Antibody Fv variants against a sigma-70 region 4 protein

The target is an RNA polymerase sigma-70 region 4 domain-containing protein from Acidaminobacter: METENKLQTPEALESRIQVLLDRQLFDDTESNLIRLRYGIGIEQPLPPSEIARVMKIKAKVLEALVDQVDRKIFNHLKNEL

The starting Fv, with residues marked HC (heavy chain) or LC (light chain) and numbered sequentially along each: VH: QVQLTESGPGLVAPSQSLSITCTVSGFSLTEHFIHWVRQPPGKGLEWLVVISDEDVKVYNSALKSRLSISKDNSKSQVFLKMNSLQTDDTAMYYCARIKGRYYWGQGTTLTVSS VL: DIELTQSPATLSVTPGDSVSLSCRASQSVLYALHWYQQKSHESPRLLIKYASESLSGIPSRFSGSGSGTDFTLSINSVETEDFGMYFCQQSLVFIFTFGGGTKLEIK

Backbone model:
Amino acid sequence: METENKLQTPEALESRIQVLLDRQLFDDTESNLIRLRYGIGIEQPLPPSEIARVMKIKAKVLEALVDQVDRKIFNHLKNEL
Amino acid sequence: QVQLTESGPGLVAPSQSLSITCTVSGFSLTEHFIHWVRQPPGKGLEWLVVISDEDVKVYNSALKSRLSISKDNSKSQVFLKMNSLQTDDTAMYYCARIKGRYYWGQGTTLTVSS
Amino acid sequence: DIELTQSPATLSVTPGDSVSLSCRASQSVLYALHWYQQKSHESPRLLIKYASESLSGIPSRFSGSGSGTDFTLSINSVETEDFGMYFCQQSLVFIFTFGGGTKLEIK
Repeated sequence: METENKLQTPEALESRIQVLLDRQLFDDTESNLIRLRYGIGIEQPLPPSEIARVMKIKAKVLEALVDQVDRKIFNHLKNEL
Repeated sequence: QVQLTESGPGLVAPSQSLSITCTVSGFSLTEHFIHWVRQPPGKGLEWLVVISDEDVKVYNSALKSRLSISKDNSKSQVFLKMNSLQTDDTAMYYCARIKGRYYWGQGTTLTVSS
Repeated sequence: DIELTQSPATLSVTPGDSVSLSCRASQSVLYALHWYQQKSHESPRLLIKYASESLSGIPSRFSGSGSGTDFTLSINSVETEDFGMYFCQQSLVFIFTFGGGTKLEIK
């Protein structure tokens, strides 16, 4: 069983999130947010303010979407193990 | 208004168990995560555990064998239990909701002493 | 576990001085690093989230910078109300770690 410590390394986290993306648990908007937020397939992750600008959404909308995405990731990480 | 309030026994003898309750208001436990954090007197903060909106739980690995967390969504309560208490478990215990704006309870003091 | 190391442990300054507090993570936490202030007998107060994001109600003299493993909280022209403890905290995937803290005290 994988421990919480292993899930927090950048490499392990990226790998686990990529599995979740491959399962199509997220729509296109959620998937785009995940890639920007966690730096998947891009040079580096973006802070929330830059994500809001890139995705052309209001800060309040992004806050709700980030919460939704992070909750799905967290709730599925246990099943991944 | 969002509020979190901790309640617990105050004083407990070594080797016994801690049971503390976080009562929340102004939001639903079916939509938010709750964290427990403790702070020994004059020292830093130590994260203990999180319970998700879907009852998924992740514990501080150093304390995992002694901790358990549960909740009752209908009563808006989260329960933390810790077994085999020792004097170095003496601390202020906080529950917190970390979403957008961060909300912390006032904390409840636990003293572990004979 | 990700460890956060704060330095210095204590910083003695005169009001009006500008200071920088350091937080170093044992592994990258991306931008998921937050700063708190805690005064005696109070719950922690969030100052900066996501390394550098400003919060309403927090004086503009507080600012944050960094990403990955090296983070800094800056206080421009320290005021007497700023003395107290400062903690960094990482939140990568809702699993938290706190730094040991820096005490900001009057010289």

Nothing here is measured in the lab; both the structures and the outcomes are computed predictions.

Trial 1 makes HC R101K in CDR-H3, where the arginine only grazes target E63. Predicted binding is unchanged, and the starting design remains the incumbent, the best so far. The lysine finds no lasting partner, so this peripheral contact probably matters little.

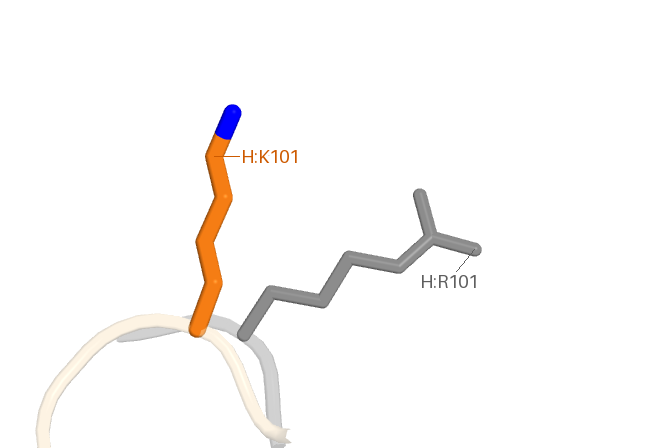
HC R101K, with the old side chain gray and the new one orange; target residues, blue in other close-ups, are too distant to be drawn. Dashes in these pictures mark polar contacts in a single prediction; only those that persist from model to model count as bonds in the text.

Trial 2 combines HC V56I, LC L30K and LC I95L. HC V56 rests against target F74, N75 and K78, and LC L30 against Y38 and P45, while LC I95 touches E4 and Q8 and hydrogen-bonds to Q8 through its backbone. The modelled interface deteriorates. HC I56 keeps the same neighbours and LC K30 adds a salt bridge to target E14, but LC L95 hardly reaches Q8. That loosening is a plausible cause, though it is not isolated.

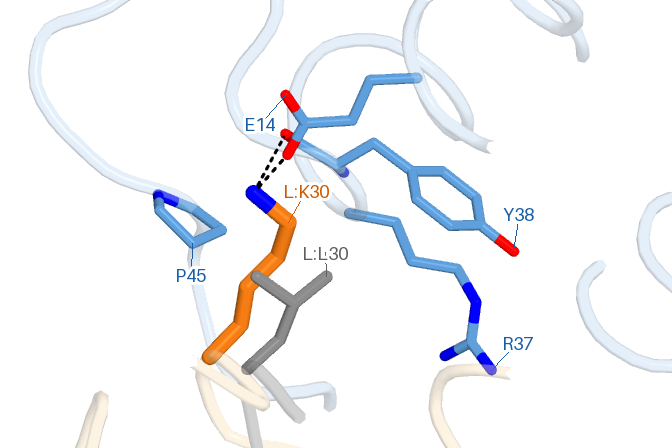
LC L30K beside target E14, R37, Y38 and P45.

Trial 3 pairs HC S52T with LC L92P. The serine lies against target F74 and hydrogen-bonds to N75; the leucine contacts target L13. The pair is predicted to be severely damaging, and the Fv can no longer be placed reliably. A branched threonine may crowd the serine's site, or proline may distort CDR-L3.

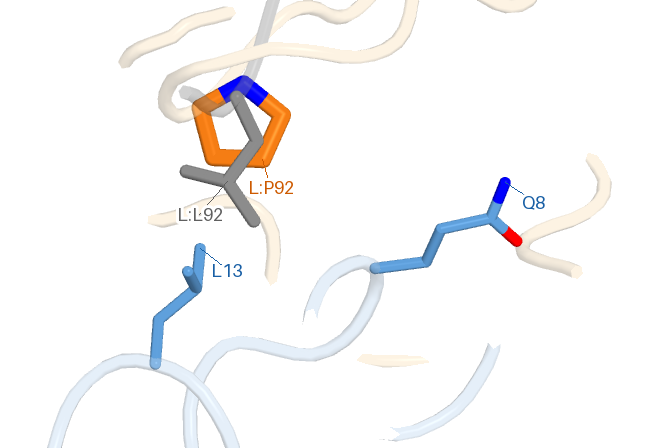
LC L92P with target Q8 and L13.

Trial 4 changes CDR-L1 through LC L30E and LC Y31G. The leucine covers target Y38 and P45, and the tyrosine L46 and P47. Predicted binding is reduced. The glutamate retains only P45 and the glycine makes no consistent contact, which suggests that the pair gives up useful packing along this nonpolar target loop.

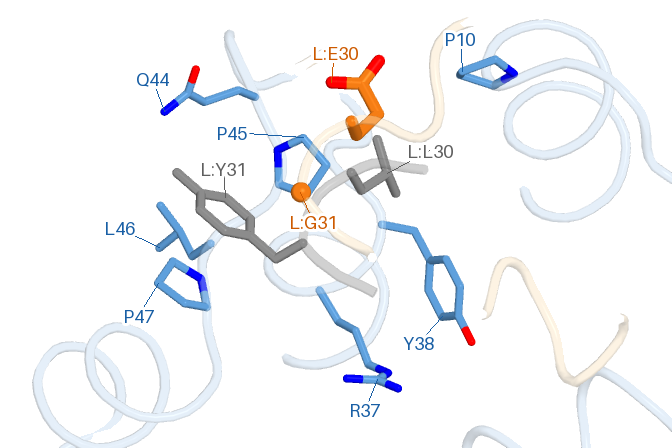
LC L30E and LC Y31G near target Y38, P45, L46 and P47.

Trial 5 adds a methyl group with HC G100A, at a glycine that brushes target E63. The mutation is predicted to be tolerated, and the incumbent stays. Alanine makes the same glancing contact, apparently with room to fit but little to pack against.

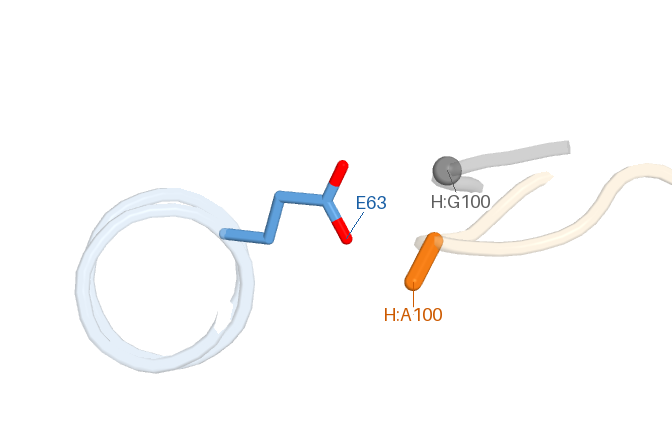
HC G100A next to target E63.

Trial 6 brings together HC S52D, HC E54M and LC I95L. The serine contacts target F74 and N75, the glutamate leans on N75, and the isoleucine meets E4 and Q8. This variant is a far poorer predicted binder, with no trustworthy bound arrangement. Placing a carboxylate against target F74 could be costly, although the other mutations may share the blame.

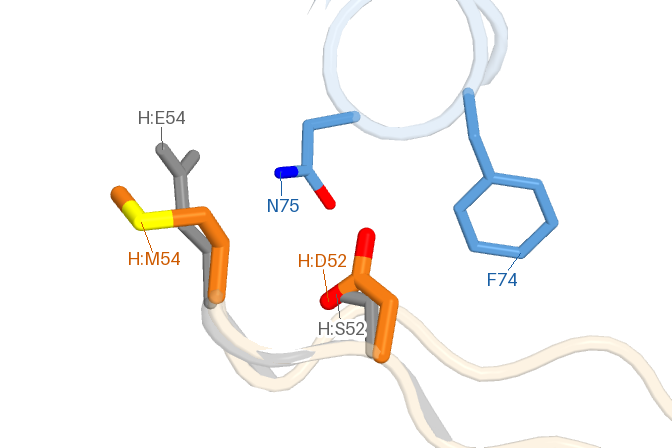
HC S52D and HC E54M superimposed on the incumbent's pose, with target F74 and N75.

Trial 7 tries LC L30W, enlarging the leucine that sits on target Y38 and P45. Predicted binding is essentially unchanged, so leucine stays. Tryptophan keeps those partners and reaches target P10 and E14, but LC packing on Q8 and L13 falls away elsewhere. The gains and losses may cancel.

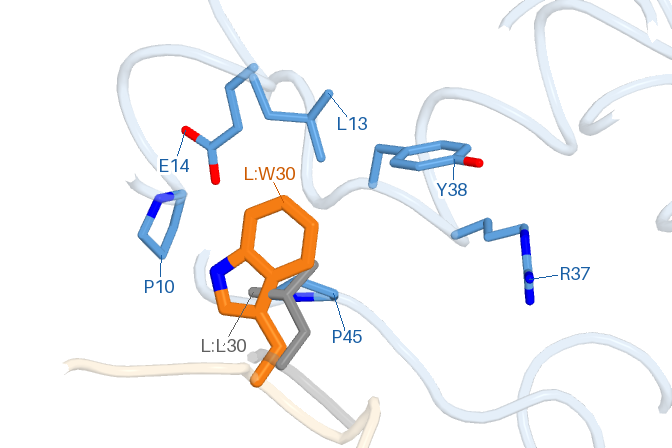
LC L30W among target P10, E14, Y38 and P45.

Trial 8 makes HC F33R and HC V56L. The phenylalanine lies against target R71 and F74, and the valine against F74, N75 and K78. The modelled interaction gets much weaker, leaving the complex too uncertain for reading contacts. Arginine removes an aromatic partner of F74 and brings positive charge near R71, a likely penalty, but the leucine's share is unknown.

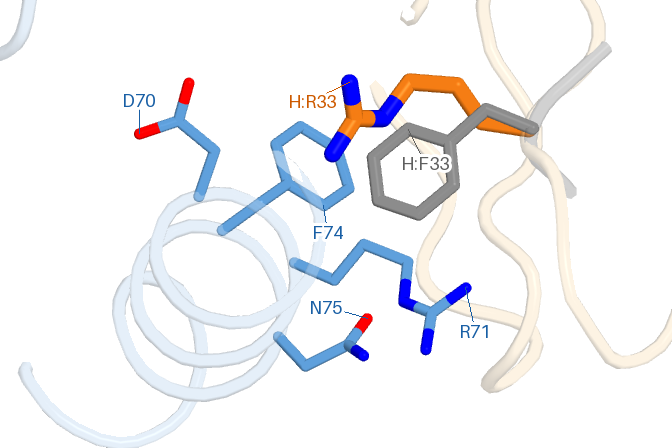
HC F33R overlaid on the incumbent's pose, with target D70, R71, F74 and N75.

Trial 9 introduces HC F33W, HC V58R and LC S28L. Both original HC residues touch target F74, HC F33 also meets R71, and the serine skims P10. Predicted binding is sharply reduced, and no dependable placement emerges. Every replacement is larger, so crowding is possible, as is a cost for charge beside target F74.

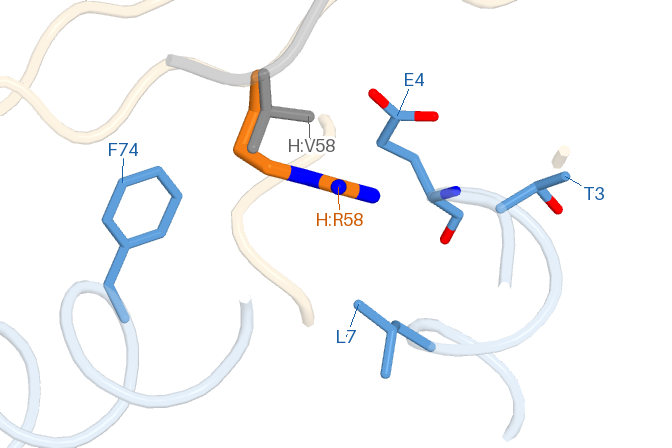
HC V58R set onto the incumbent's pose, near target T3, E4, L7 and F74.

Trial 10 takes HC F33W alone, again replacing the ring against target R71 and F74. It is predicted to be tolerated, without displacing the incumbent. Tryptophan holds F74 but leaves R71; HC V50 slips off F74, and HC S52 and HC D53 lose their hydrogen bonds to N75. The larger ring may compensate. The result of trial 9 therefore probably stems from its other mutations or their combination.

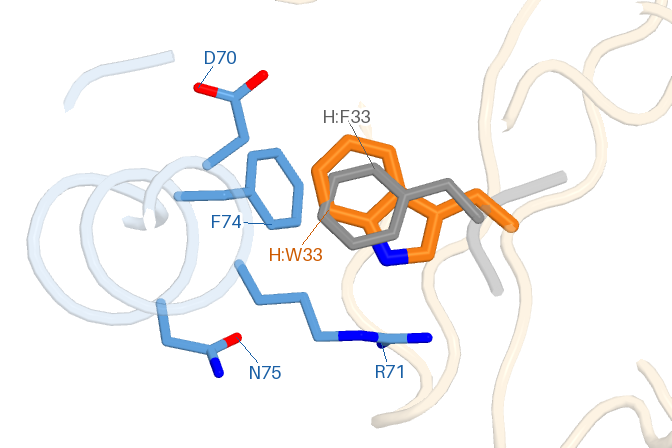
HC F33W with target D70, R71, F74 and N75.

Trial 11 combines HC F33Y, at that same site by target R71 and F74, with HC G100N and LC S28A, whose original residues only graze target E63 and P10 respectively. The result is a poorer predicted binder. Tyrosine retains F74, asparagine brushes E63 and D67, and alanine settles on P10. The losses around F74 and N75 match those tolerated in trial 10, so the contacts do not explain the decline.

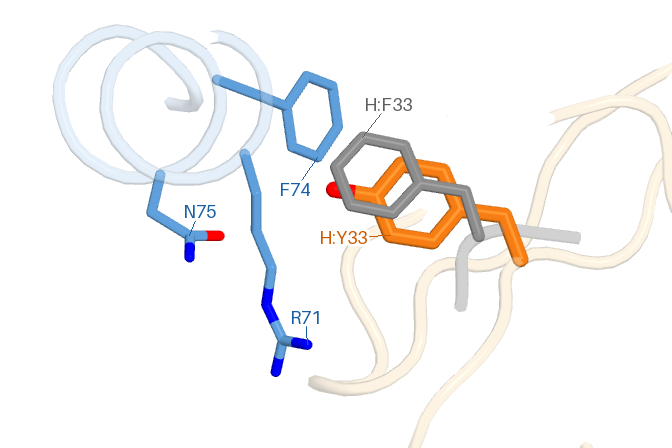
HC F33Y beside target R71, F74 and N75.

Trial 12 makes LC I95H alone, exchanging the isoleucine that lies on target E4 and Q8 and offers Q8 a backbone hydrogen bond. The mutation is predicted to be damaging. Histidine has no stable contact, while LC I2 loses target Q8 and LC F94 loses D70. As leucine also withdraws here in trial 2, isoleucine's particular branched shape may help seat CDR-L3.

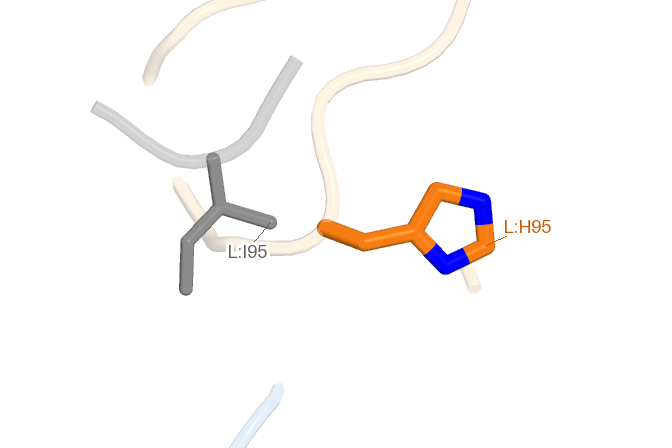
LC I95H, with the old binder laid onto the new pose and no target residue near enough to show.

Trial 13 shortens side chains with HC V58A and HC K99G. The valine touches target F74; the lysine lies against D67 but also close to the positive R71. The modelled interface improves, and this variant becomes the incumbent. Alanine still reaches F74, glycine scarcely meets D67, and HC D53 loses its salt bridge to R71. Relief of charge repulsion is a reasonable explanation, but neither mutation is tested alone.

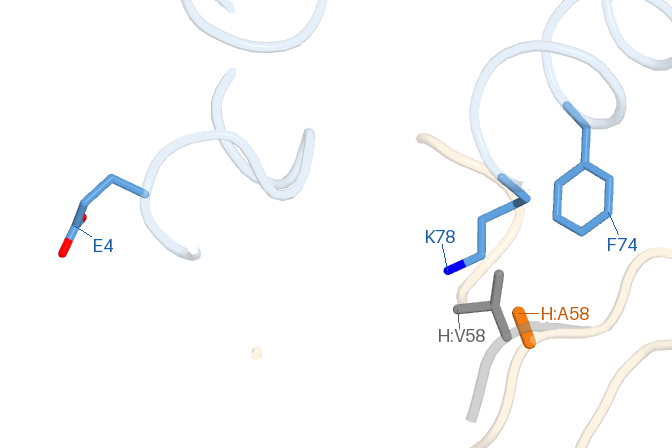
HC V58A with target E4, F74 and K78.

Trial 14 makes LC Y50E in CDR-L2, where the tyrosine rests on target R37 and P48 and hydrogen-bonds to R37. The modelled interaction gets stronger, and the mutation is carried forward. Glutamate preserves the P48 contact and forms a salt bridge with R37, so a charged partner seems to suit this arginine better than a neutral hydroxyl does.

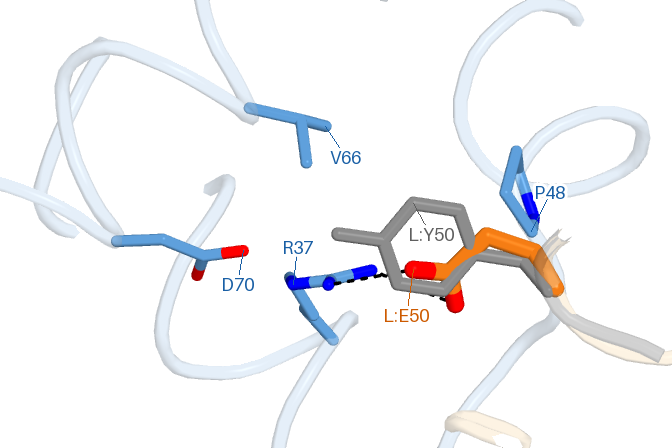
LC Y50E near target R37, P48, V66 and D70.

Trial 15 applies HC S52I, LC E50Y and LC E53N. The serine contacts target F74 and hydrogen-bonds to N75, LC E50 pairs with R37, and LC E53 sits near the like-charged E63. The modelled interface deteriorates greatly, and the Fv shifts. Isoleucine meets R71 and F74, but HC residues 52 to 54 let go of N75. Tyrosine keeps only P48, which the asparagine just skims. Undoing trial 14 probably contributes, and bulk at HC 52 may add to the cost.

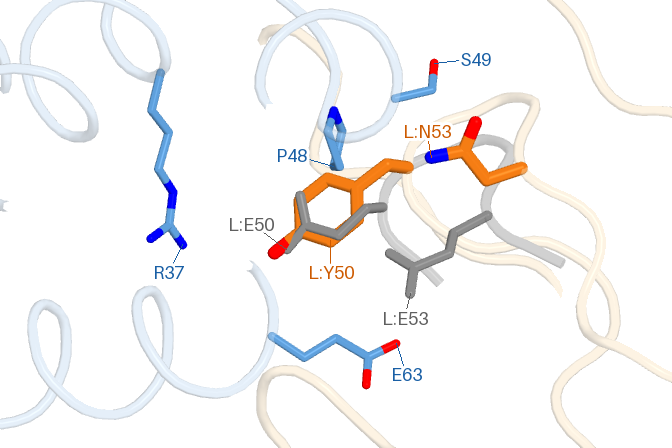
LC E50Y and LC E53N with target R37, P48, S49 and E63.

Trial 16 pairs LC Y31N with LC V93I. In the incumbent, the tyrosine spans target P45, L46 and P47, and the valine touches L7. Predicted binding is unchanged, and neither mutation is kept. Asparagine stays on P47 and hydrogen-bonds to the L46 backbone, while isoleucine contacts L13. A polar contact can perhaps stand in for ring packing, an option glycine's missing side chain denies it in trial 4.

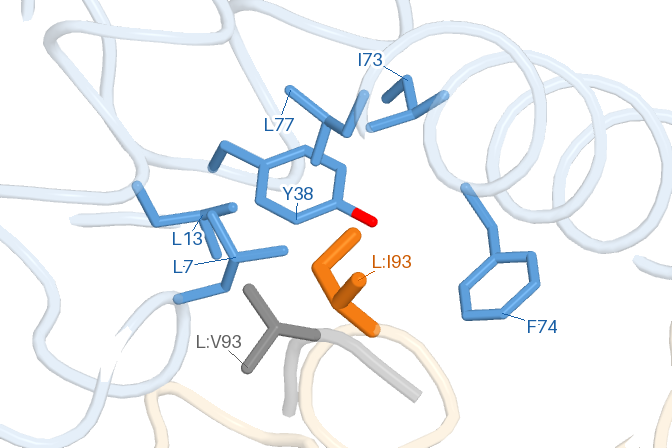
LC V93I among target L7, L13, Y38, I73, F74 and L77.

Trial 17 makes HC Y59M, LC L30F and LC F94W. The tyrosine has no regular target partner, the leucine covers Y38 and P45, and the phenylalanine lies on D70, I73 and F74. The set is predicted to be tolerated, and the incumbent stands. Methionine grazes target E4, LC F30 adds L13, and tryptophan trades I73 for R71 while hydrogen-bonding to the D70 backbone. The larger rings seem to fit without a net benefit.

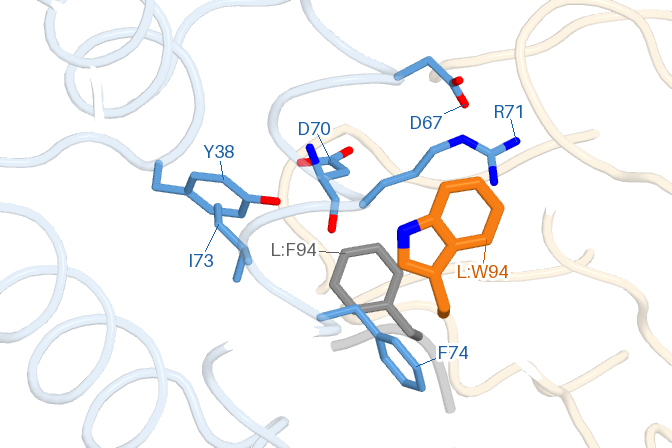
LC F94W beside target D70, R71, I73 and F74.

Trial 18 combines HC D53E, LC K49R and LC F94K. The aspartate hydrogen-bonds to target N75, the lysine forms a salt bridge with E63, and the phenylalanine contacts D70, I73 and F74. Predicted binding is improved, giving a new incumbent. The longer HC E53 keeps N75 and recovers the salt bridge to R71. LC R49 adds packing to its pairing with E63, and LC K94 bridges to D67 while still lying along D70 and F74. Better charge matching probably accounts for the gain, though no single mutation can claim it.

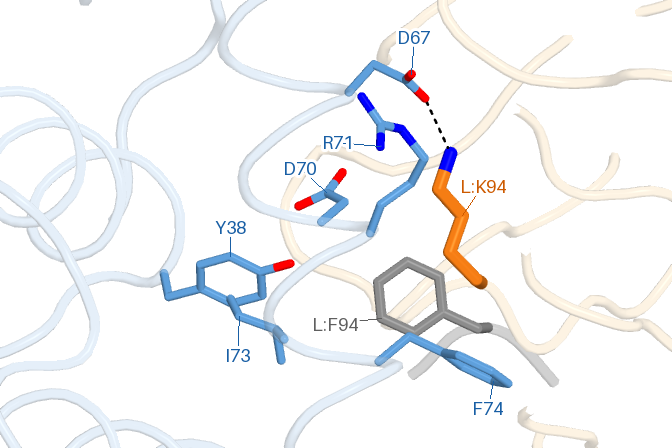
LC F94K with target D67, D70, R71 and F74.

The best design overall is that of trial 18, a far better predicted binder than the start, with a confidently modelled interface. It carries HC D53E, V58A and K99G, together with LC K49R, Y50E and F94K: VH: QVQLTESGPGLVAPSQSLSITCTVSGFSLTEHFIHWVRQPPGKGLEWLVVISEEDVKAYNSALKSRLSISKDNSKSQVFLKMNSLQTDDTAMYYCARIGGRYYWGQGTTLTVSS VL: DIELTQSPATLSVTPGDSVSLSCRASQSVLYALHWYQQKSHESPRLLIREASESLSGIPSRFSGSGSGTDFTLSINSVETEDFGMYFCQQSLVKIFTFGGGTKLEIK

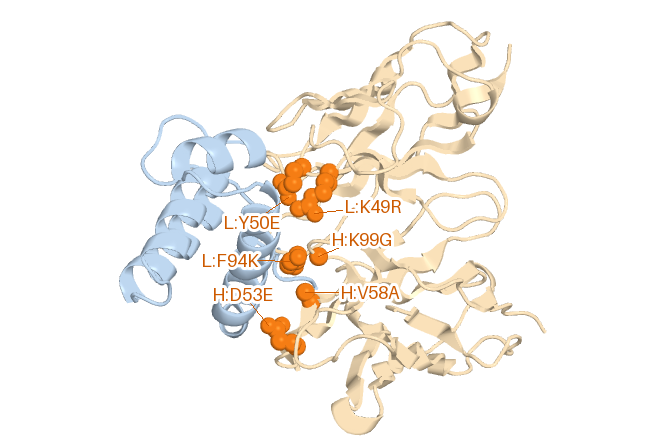
The whole final complex, with the target pale blue, the binder pale orange and side chains that differ from the start as orange spheres.

The predictions favor a binder that surrounds target F74 and hydrogen-bonds to neighbouring N75. That means phenylalanine or tryptophan at HC 33, compact nonpolar residues at HC 50, 56 and 58, and serine at HC 52. The light chain supplies further packing, with isoleucine at LC 95 by target Q8, aliphatic residues at LC 92 and 93 by L13, a hydrophobic residue at LC 30 on Y38 and P45, and a side chain at LC 31 that can engage L46 and P47.

Around this packing, they favor complementary charges. Glutamate at LC 50 opposite target R37 has the clearest support. Glutamate at HC 53 for R71, arginine at LC 49 for E63, lysine at LC 94 for D67 and removal of the lysine at HC 99 are supported only in combinations.

They disfavor histidine at LC 95 and, with the caution due to grouped mutations, larger or charged residues at HC 52, arginine at HC 33 or 58, proline at LC 92, and stripping the packing from LC 30 and 31. Simply enlarging side chains to bigger aromatic rings brings no predicted gain.